Biochemist: What are the two sequences?

The target, Mustela uridine diphosphate glucose pyrophosphatase NUDT14 isoform X3, or possibly one domain of it: MPRAGSRARQPEAGVDSAPGRAAPRAGMERIEGAAVGRCAASPYLRPLTLHYRQNGTQKSWDFMKTHDSVAILMFNSSQQSLVLVKQFRPAVYAGEVERHFPGSLAAVDHDGARELPVALPGSAGVTYELCAGLVDQPGLSLEEVACAEAWEECGYRLSPSELRRVATYKTRR

The starting minibinder: MKKSLIRKVLIFLYKMTKDEKIKKRIEDVLEALDAGDGGIDPEEELIEILKAIHPGEDGEVAFFIPIFEED

Co-folded model of the target and the binder:
Amino acid sequence: MPRAGSRARQPEAGVDSAPGRAAPRAGMERIEGAAVGRCAASPYLRPLTLHYRQNGTQKSWDFMKTHDSVAILMFNSSQQSLVLVKQFRPAVYAGEVERHFPGSLAAVDHDGARELPVALPGSAGVTYELCAGLVDQPGLSLEEVACAEAWEECGYRLSPSELRRVATYKTRR
Amino acid sequence: MKKSLIRKVLIFLYKMTKDEKIKKRIEDVLEALDAGDGGIDPEEELIEILKAIHPGEDGEVAFFIPIFEED
Repeated sequence: MPRAGSRARQPEAGVDSAPGRAAPRAGMERIEGAAVGRCAASPYLRPLTLHYRQNGTQKSWDFMKTHDSVAILMFNSSQQSLVLVKQFRPAVYAGEVERHFPGSLAAVDHDGARELPVALPGSAGVTYELCAGLVDQPGLSLEEVACAEAWEECGYRLSPSELRRVATYKTRR
Repeated sequence: MKKSLIRKVLIFLYKMTKDEKIKKRIEDVLEALDAGDGGIDPEEELIEILKAIHPGEDGEVAFFIPIFEED
């Protein structure tokens, strides 16, 4: 489950300093040795089960603990374009492999990572998204998180007083 | 946000998105802006379009703009 704007806090496949490598733009293109394994424990993924009684019936439902996030809309007037973050999302990449070779992710067994059956170029996992990030640091306000993400992802230096919150909404997952 | 900025953002999103339902919704908002329809709130419409193009994360999203872009 990829987190918007969390590239700064996770290993990033966009390392552009590989020996004998192409220009920095090609840093996301080469995917090698991709393998999928079970996620046994994660500080980011917290599966839970709600047990409850509804109209006399005992029920249970598995869910993932939700993560709040921030997103920042920035428009570059000189270029007449939105400021977007190009990022490699491993989950999107794996989904594209599964789409091209159905069963790729279902083959993951109990005890180990399995190499994906096909190597797609890294572009299969590349997205362009608003500057965004998960709210996972205790003690920071939402404005402080947004400022940190704008600097870390886009190089925009903002202070919390320079931001206006224009909406708060729930995503549908 | 100024209507002129909202229009520029919508045009950019129109070119970027591949979802035909979202493209149609953007077209409808742009047409309403061109017609001067005072019955719409362009900022609310932009935000609803951005919600439809969400990143796929569960949870609550707080959406921000820089104050200077409102001027």

Structural biologist: The site centers on two target strands, around A71 and V166. The binder's strand pairs with both, its first helix covers the target's F75 and L82, and a loop runs past the target's T171. Every structure and binding outcome here is predicted, and none is measured.

Biochemist: Taking binder mutations one at a time, with the best design so far as the parent, what does E57->Y do?

Structural biologist: This loop glutamate hydrogen-bonds through its backbone to the target's T171. Binding is predicted to be unchanged. Tyrosine keeps that bond and reaches the target's S69 and L134, to no evident benefit.

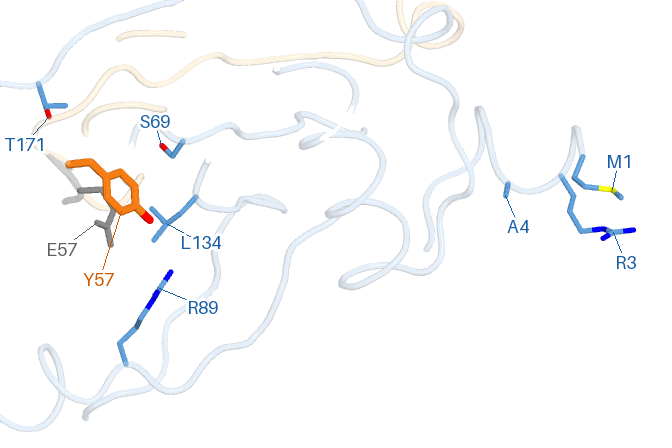
E57->Y near target S69, L134 and T171, with the old side chain gray, the new one orange and target residues blue. Throughout, dashed lines are the polar contacts of just the one model drawn; the text counts only contacts that most of the models share.

Biochemist: And E70->Y?

Structural biologist: E70, in the binder's tail, forms a salt bridge with the target's R164. The mutation is predicted to be harmless. Tyrosine instead meets the target's Y156 and L158 and makes a backbone bond with S77, perhaps an even trade.

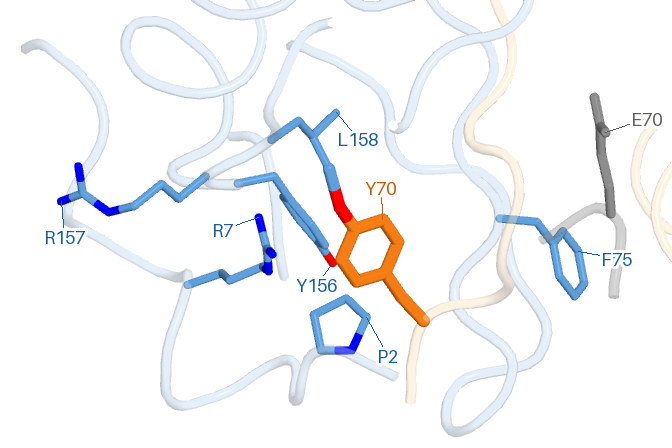
E70->Y near target Y156 and L158, with the old binder overlaid on the new pose.

Biochemist: What about K8->Y, in the first helix?

Structural biologist: The lysine lies against the target's F75 and Q80. This mutant is predicted to bind more weakly. Tyrosine keeps only F75, while the binder's V9 loses F75 and its L13 loses the target's L82. The bulky ring may unseat the helix.

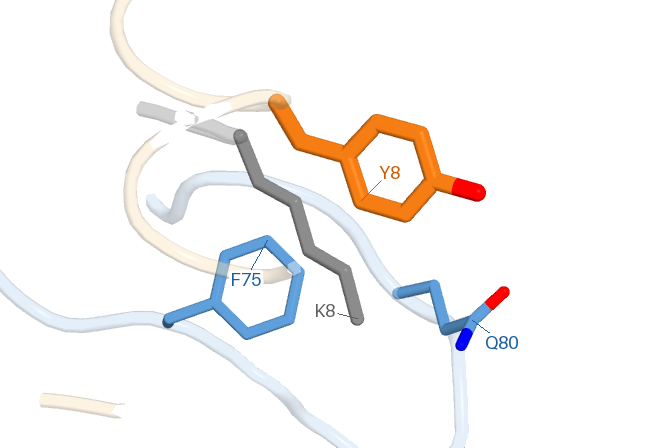
K8->Y beside target F75 and Q80.

Biochemist: How does G59->P fare?

Structural biologist: The backbone of this loop glycine hydrogen-bonds to the target's T171. Proline is predicted to be harmful. It touches the target's T66, H67 and D68, but retains only part of the bonding to T171, and the binder's E57 loses its own bond there. Proline's rigidity and missing amide hydrogen probably suit this loop poorly.

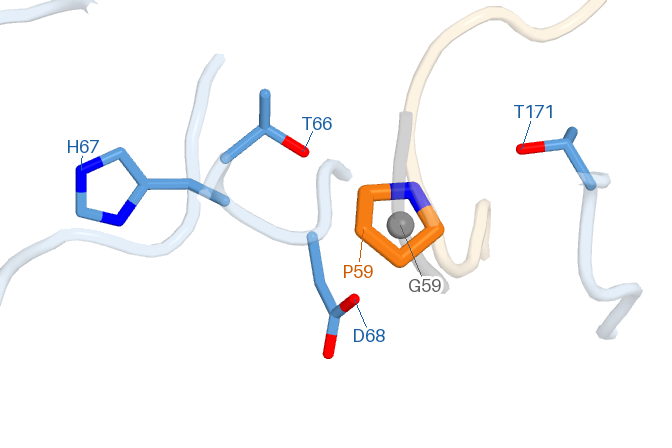
G59->P with target T66, H67, D68 and T171.

Biochemist: And replacing a proline, with P55->E?

Structural biologist: P55, in the same loop, has no consistent contact with the target. The mutant is predicted to bind more weakly and cannot be placed reliably. Contacts don't explain this, though proline may help shape the loop.

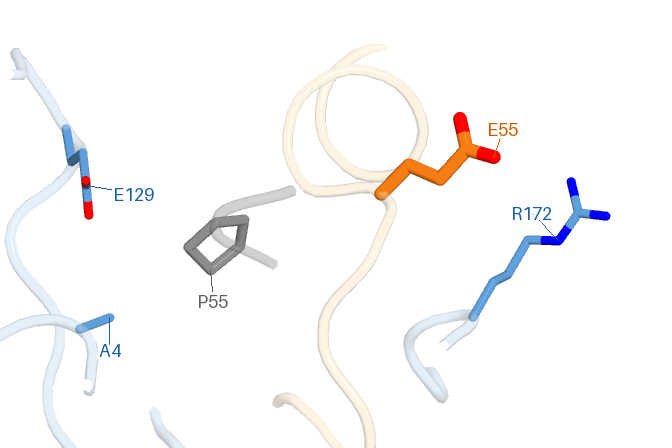
P55->E near target E129 and R172, with the mutant overlaid on the parent's pose.

Biochemist: What happens with F68->H?

Structural biologist: F68 ends the binder's strand and makes no lasting target contact in this parent. Predicted binding stays about level. Histidine finds no partner either, so there seems little to gain or lose.

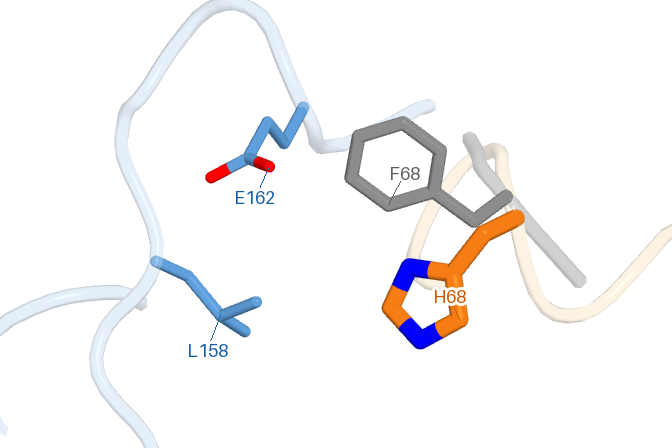
F68->H near target L158 and E162.

Biochemist: Further back along the strand, F63->L?

Structural biologist: The ring sits among the target's A71, L130, A167 and Y169, while the backbone pairs with V166 and A167. This mutant is predicted to bind more tightly and becomes the parent. Leucine preserves the pairing and contacts A71 and V166, and the binder's A62 and F64 gain the target's R165 and R164, respectively. A smaller hydrophobic side chain may let the strand settle closer.

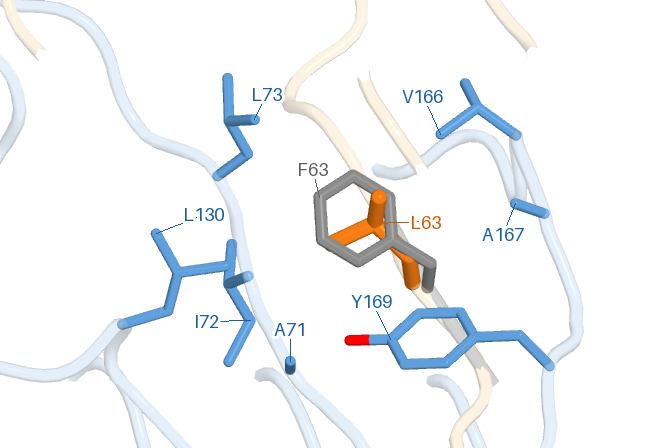
F63->L among target A71, L130, V166, A167 and Y169.

Biochemist: What does K51->D do?

Structural biologist: K51, in the third helix, rests on the target's Y169. The prediction is weaker binding. Aspartate still touches Y169 and adds T171, but the binder's L13 loses the target's L82. Lysine's long hydrocarbon stem may cover the aromatic ring better than a short carboxylate can.

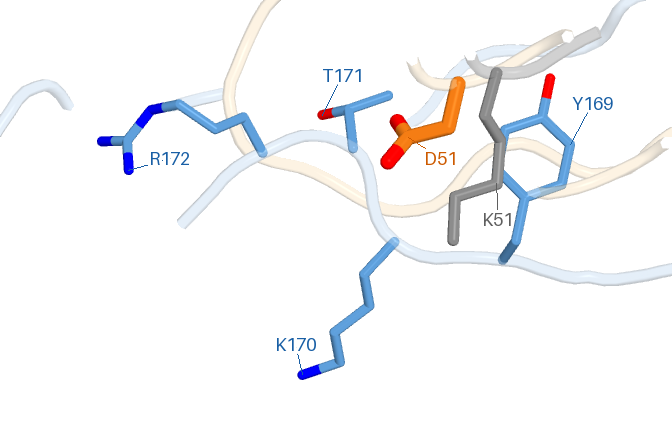
K51->D beside target Y169 and T171.

Biochemist: And F68->G?

Structural biologist: In the current parent, F68 touches the target's L158. Removing the side chain is predicted to be harmless. Glycine loses that contact, suggesting it contributes little in this pose.

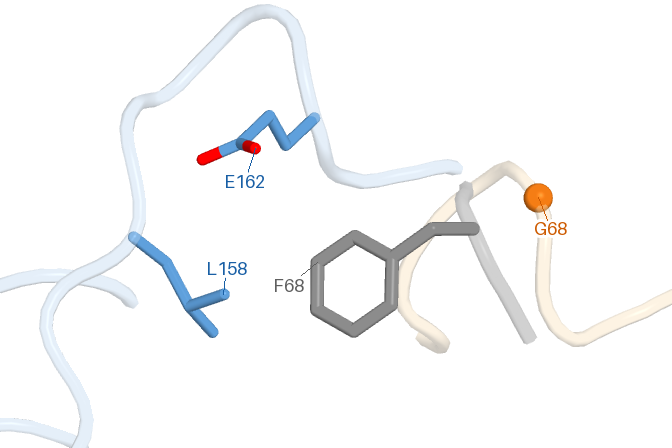
F68->G near target L158 and E162.

Biochemist: How about M16->T?

Structural biologist: This methionine in the first helix only grazes the target's L84. Threonine is predicted to be helpful and is carried forward. It has no stable contact itself, but the binder's H54 gains L84 and its E57 forms a salt bridge with the target's R89. Any benefit appears indirect.

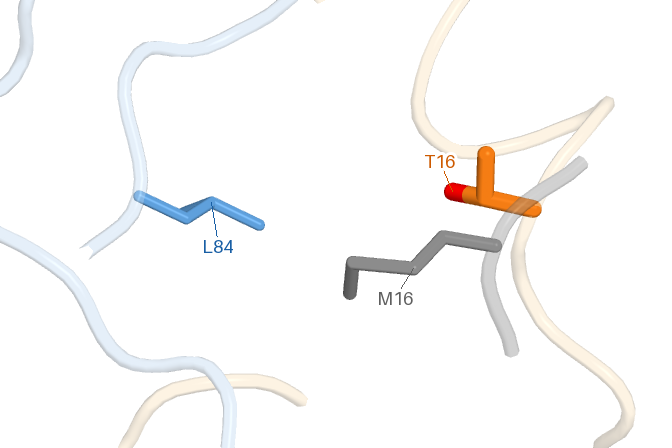
M16->T near target L84.

Biochemist: What if that position then takes T16->F?

Structural biologist: Threonine sits clear of the target. The mutant is predicted to bind about as well, so T16 stays. Phenylalanine reaches the target's L84 and Y128, while the binder's H54 loses L84 and other contacts shift, possibly cancelling out. Size alone evidently doesn't explain this position.

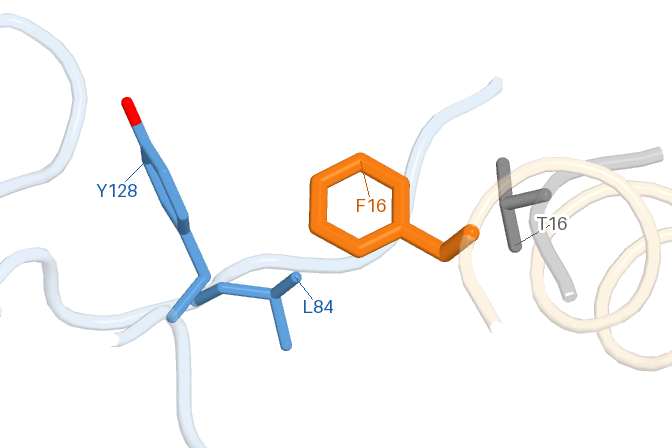
T16->F with target L84 and Y128.

Biochemist: Back in the loop, G56->Y?

Structural biologist: G56 just brushes the target's T171 and R173. This mutant is predicted to bind far more weakly. Tyrosine hardly reaches the target's R89, and the binder loses both E57's salt bridge to R89 and H54's contact with L84. The loop may need a backbone shape that glycine adopts easily.

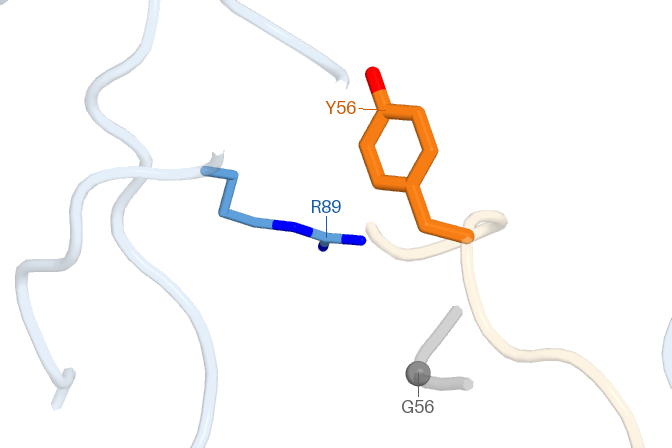
G56->Y near target R89, with the old binder overlaid on the new pose.

Biochemist: What about P66->V?

Structural biologist: This proline in the binder's strand leans on the target's I72 and M74. Valine is predicted to bind more tightly, giving a new parent. Its backbone hydrogen-bonds with the target's L73 and F75, and it contacts M74, L158, E162 and L163. Valine favors strands and supplies the amide hydrogen proline lacks, which probably lets the pairing extend.

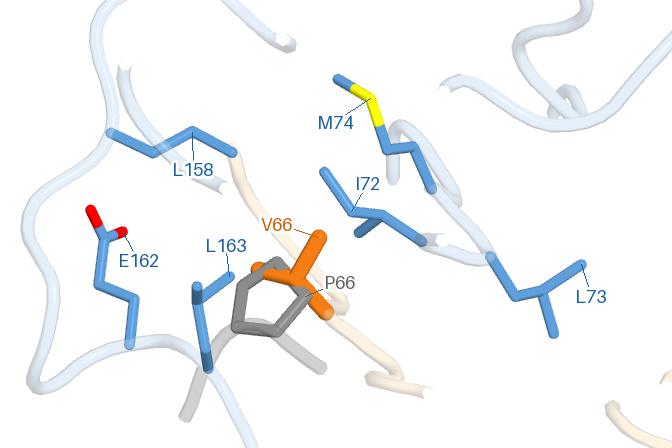
P66->V among target L73, M74, L158, E162 and L163.

Biochemist: And L63->Y?

Structural biologist: Leucine now nestles against the target's A71, V166, A167 and Y169. The mutation is predicted to be very harmful, and no reliable binding position emerges. Since leucine also outperforms phenylalanine, the space likely disfavors large rings, and burying a hydroxyl could add to the cost.

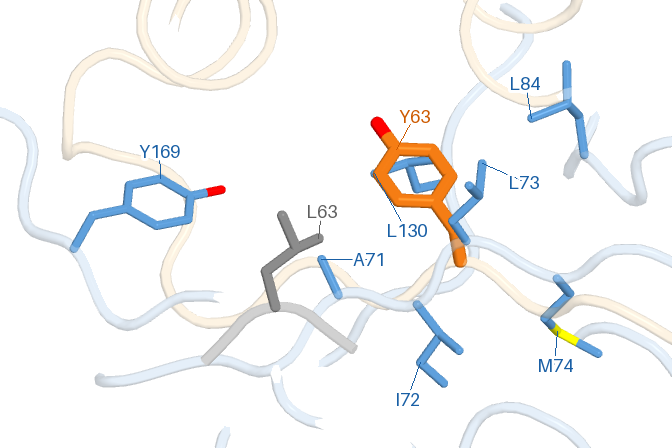
L63->Y near target A71, L130 and Y169, with the mutant overlaid on the parent's pose.

Biochemist: What does K8->S do?

Structural biologist: Here the lysine touches the target's F75 and hydrogen-bonds to Q80. Little changes in predicted binding. Serine gives up both interactions, so they seem dispensable, and tyrosine's earlier penalty more likely reflects its bulk.

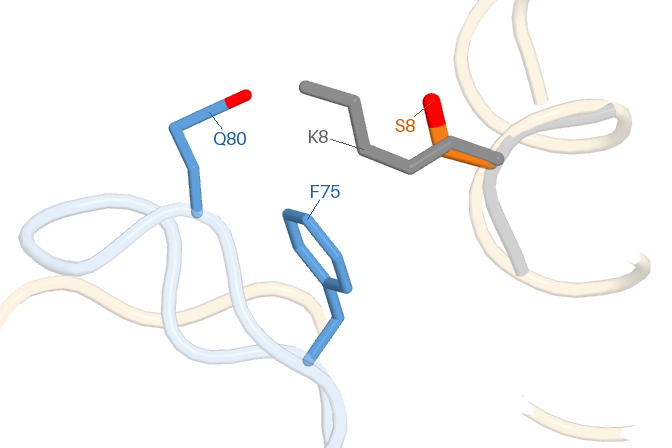
K8->S near target F75 and Q80.

Biochemist: And E57->D?

Structural biologist: In this parent, E57 only skims the target's T66. Shortening it is predicted to be harmless. Aspartate keeps the charge and the same faint contact, consistent with a tolerant position.

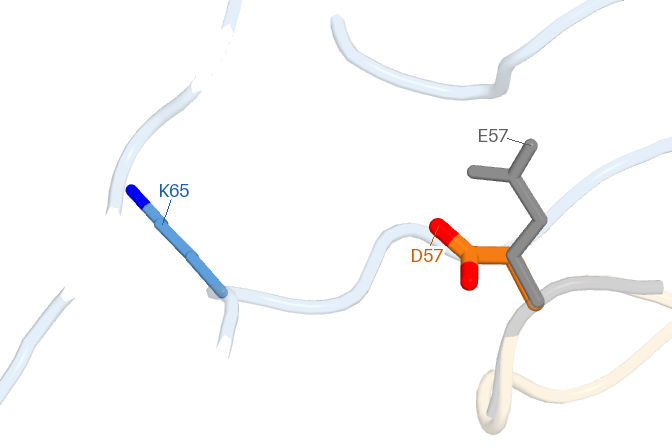
E57->D near target K65.

Biochemist: How does L63->V compare?

Structural biologist: Leucine contacts the target's A71, V166, A167 and Y169. Valine is predicted to bind about equally, so leucine stays. The mutant loses contact with A71 but keeps the others and the backbone pairing, suggesting that either compact aliphatic residue fits.

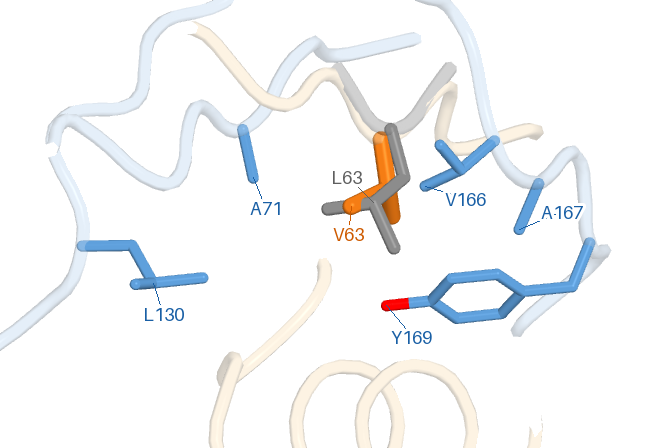
L63->V among target A71, V166, A167 and Y169.

Biochemist: Which design comes out best overall?

Structural biologist: The one combining F63->L, M16->T and P66->V. It is predicted to bind far more tightly than the starting design, with a confidently modelled interface.

Its sequence is: MKKSLIRKVLIFLYKTTKDEKIKKRIEDVLEALDAGDGGIDPEEELIEILKAIHPGEDGEVALFIVIFEED

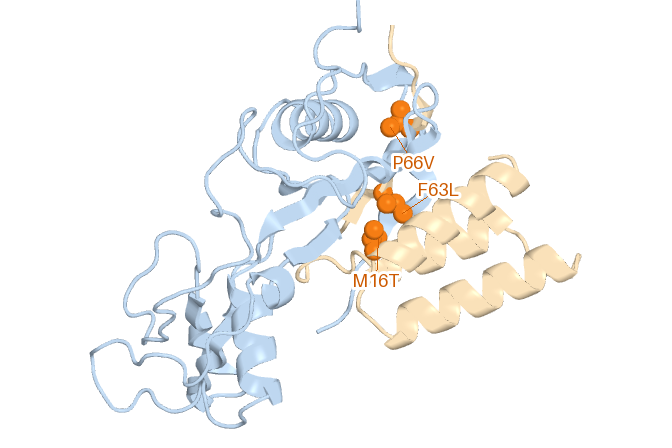
The whole final complex, with the target pale blue, the binder pale orange and side chains that differ from the start as orange spheres.

Biochemist: So what does this target want from a binder?

Structural biologist: The predictions favor a binder strand paired with the target's S69 to S77 on one side and R164 to Y169 on the other. Binder position 63 suits leucine or valine, and position 66 suits valine, with its backbone free to hydrogen-bond. F64, never varied, sits among the target's V70, L142 and A146. F68 is well engaged in the final model, although its tolerance of substitution comes from earlier parents.

Around that strand, the binder's L5, V9, F12 and L13 together cover the target's F75 and L82, E43 pairs with R164, and K51 lies on Y169. Threonine or phenylalanine serves at binder position 16, while 57 and 70 accept the replacements tried. The predictions favor keeping the loop's P55, G56 and G59, and avoiding aromatic rings at 63, proline at 66, tyrosine at 8 and aspartate at 51.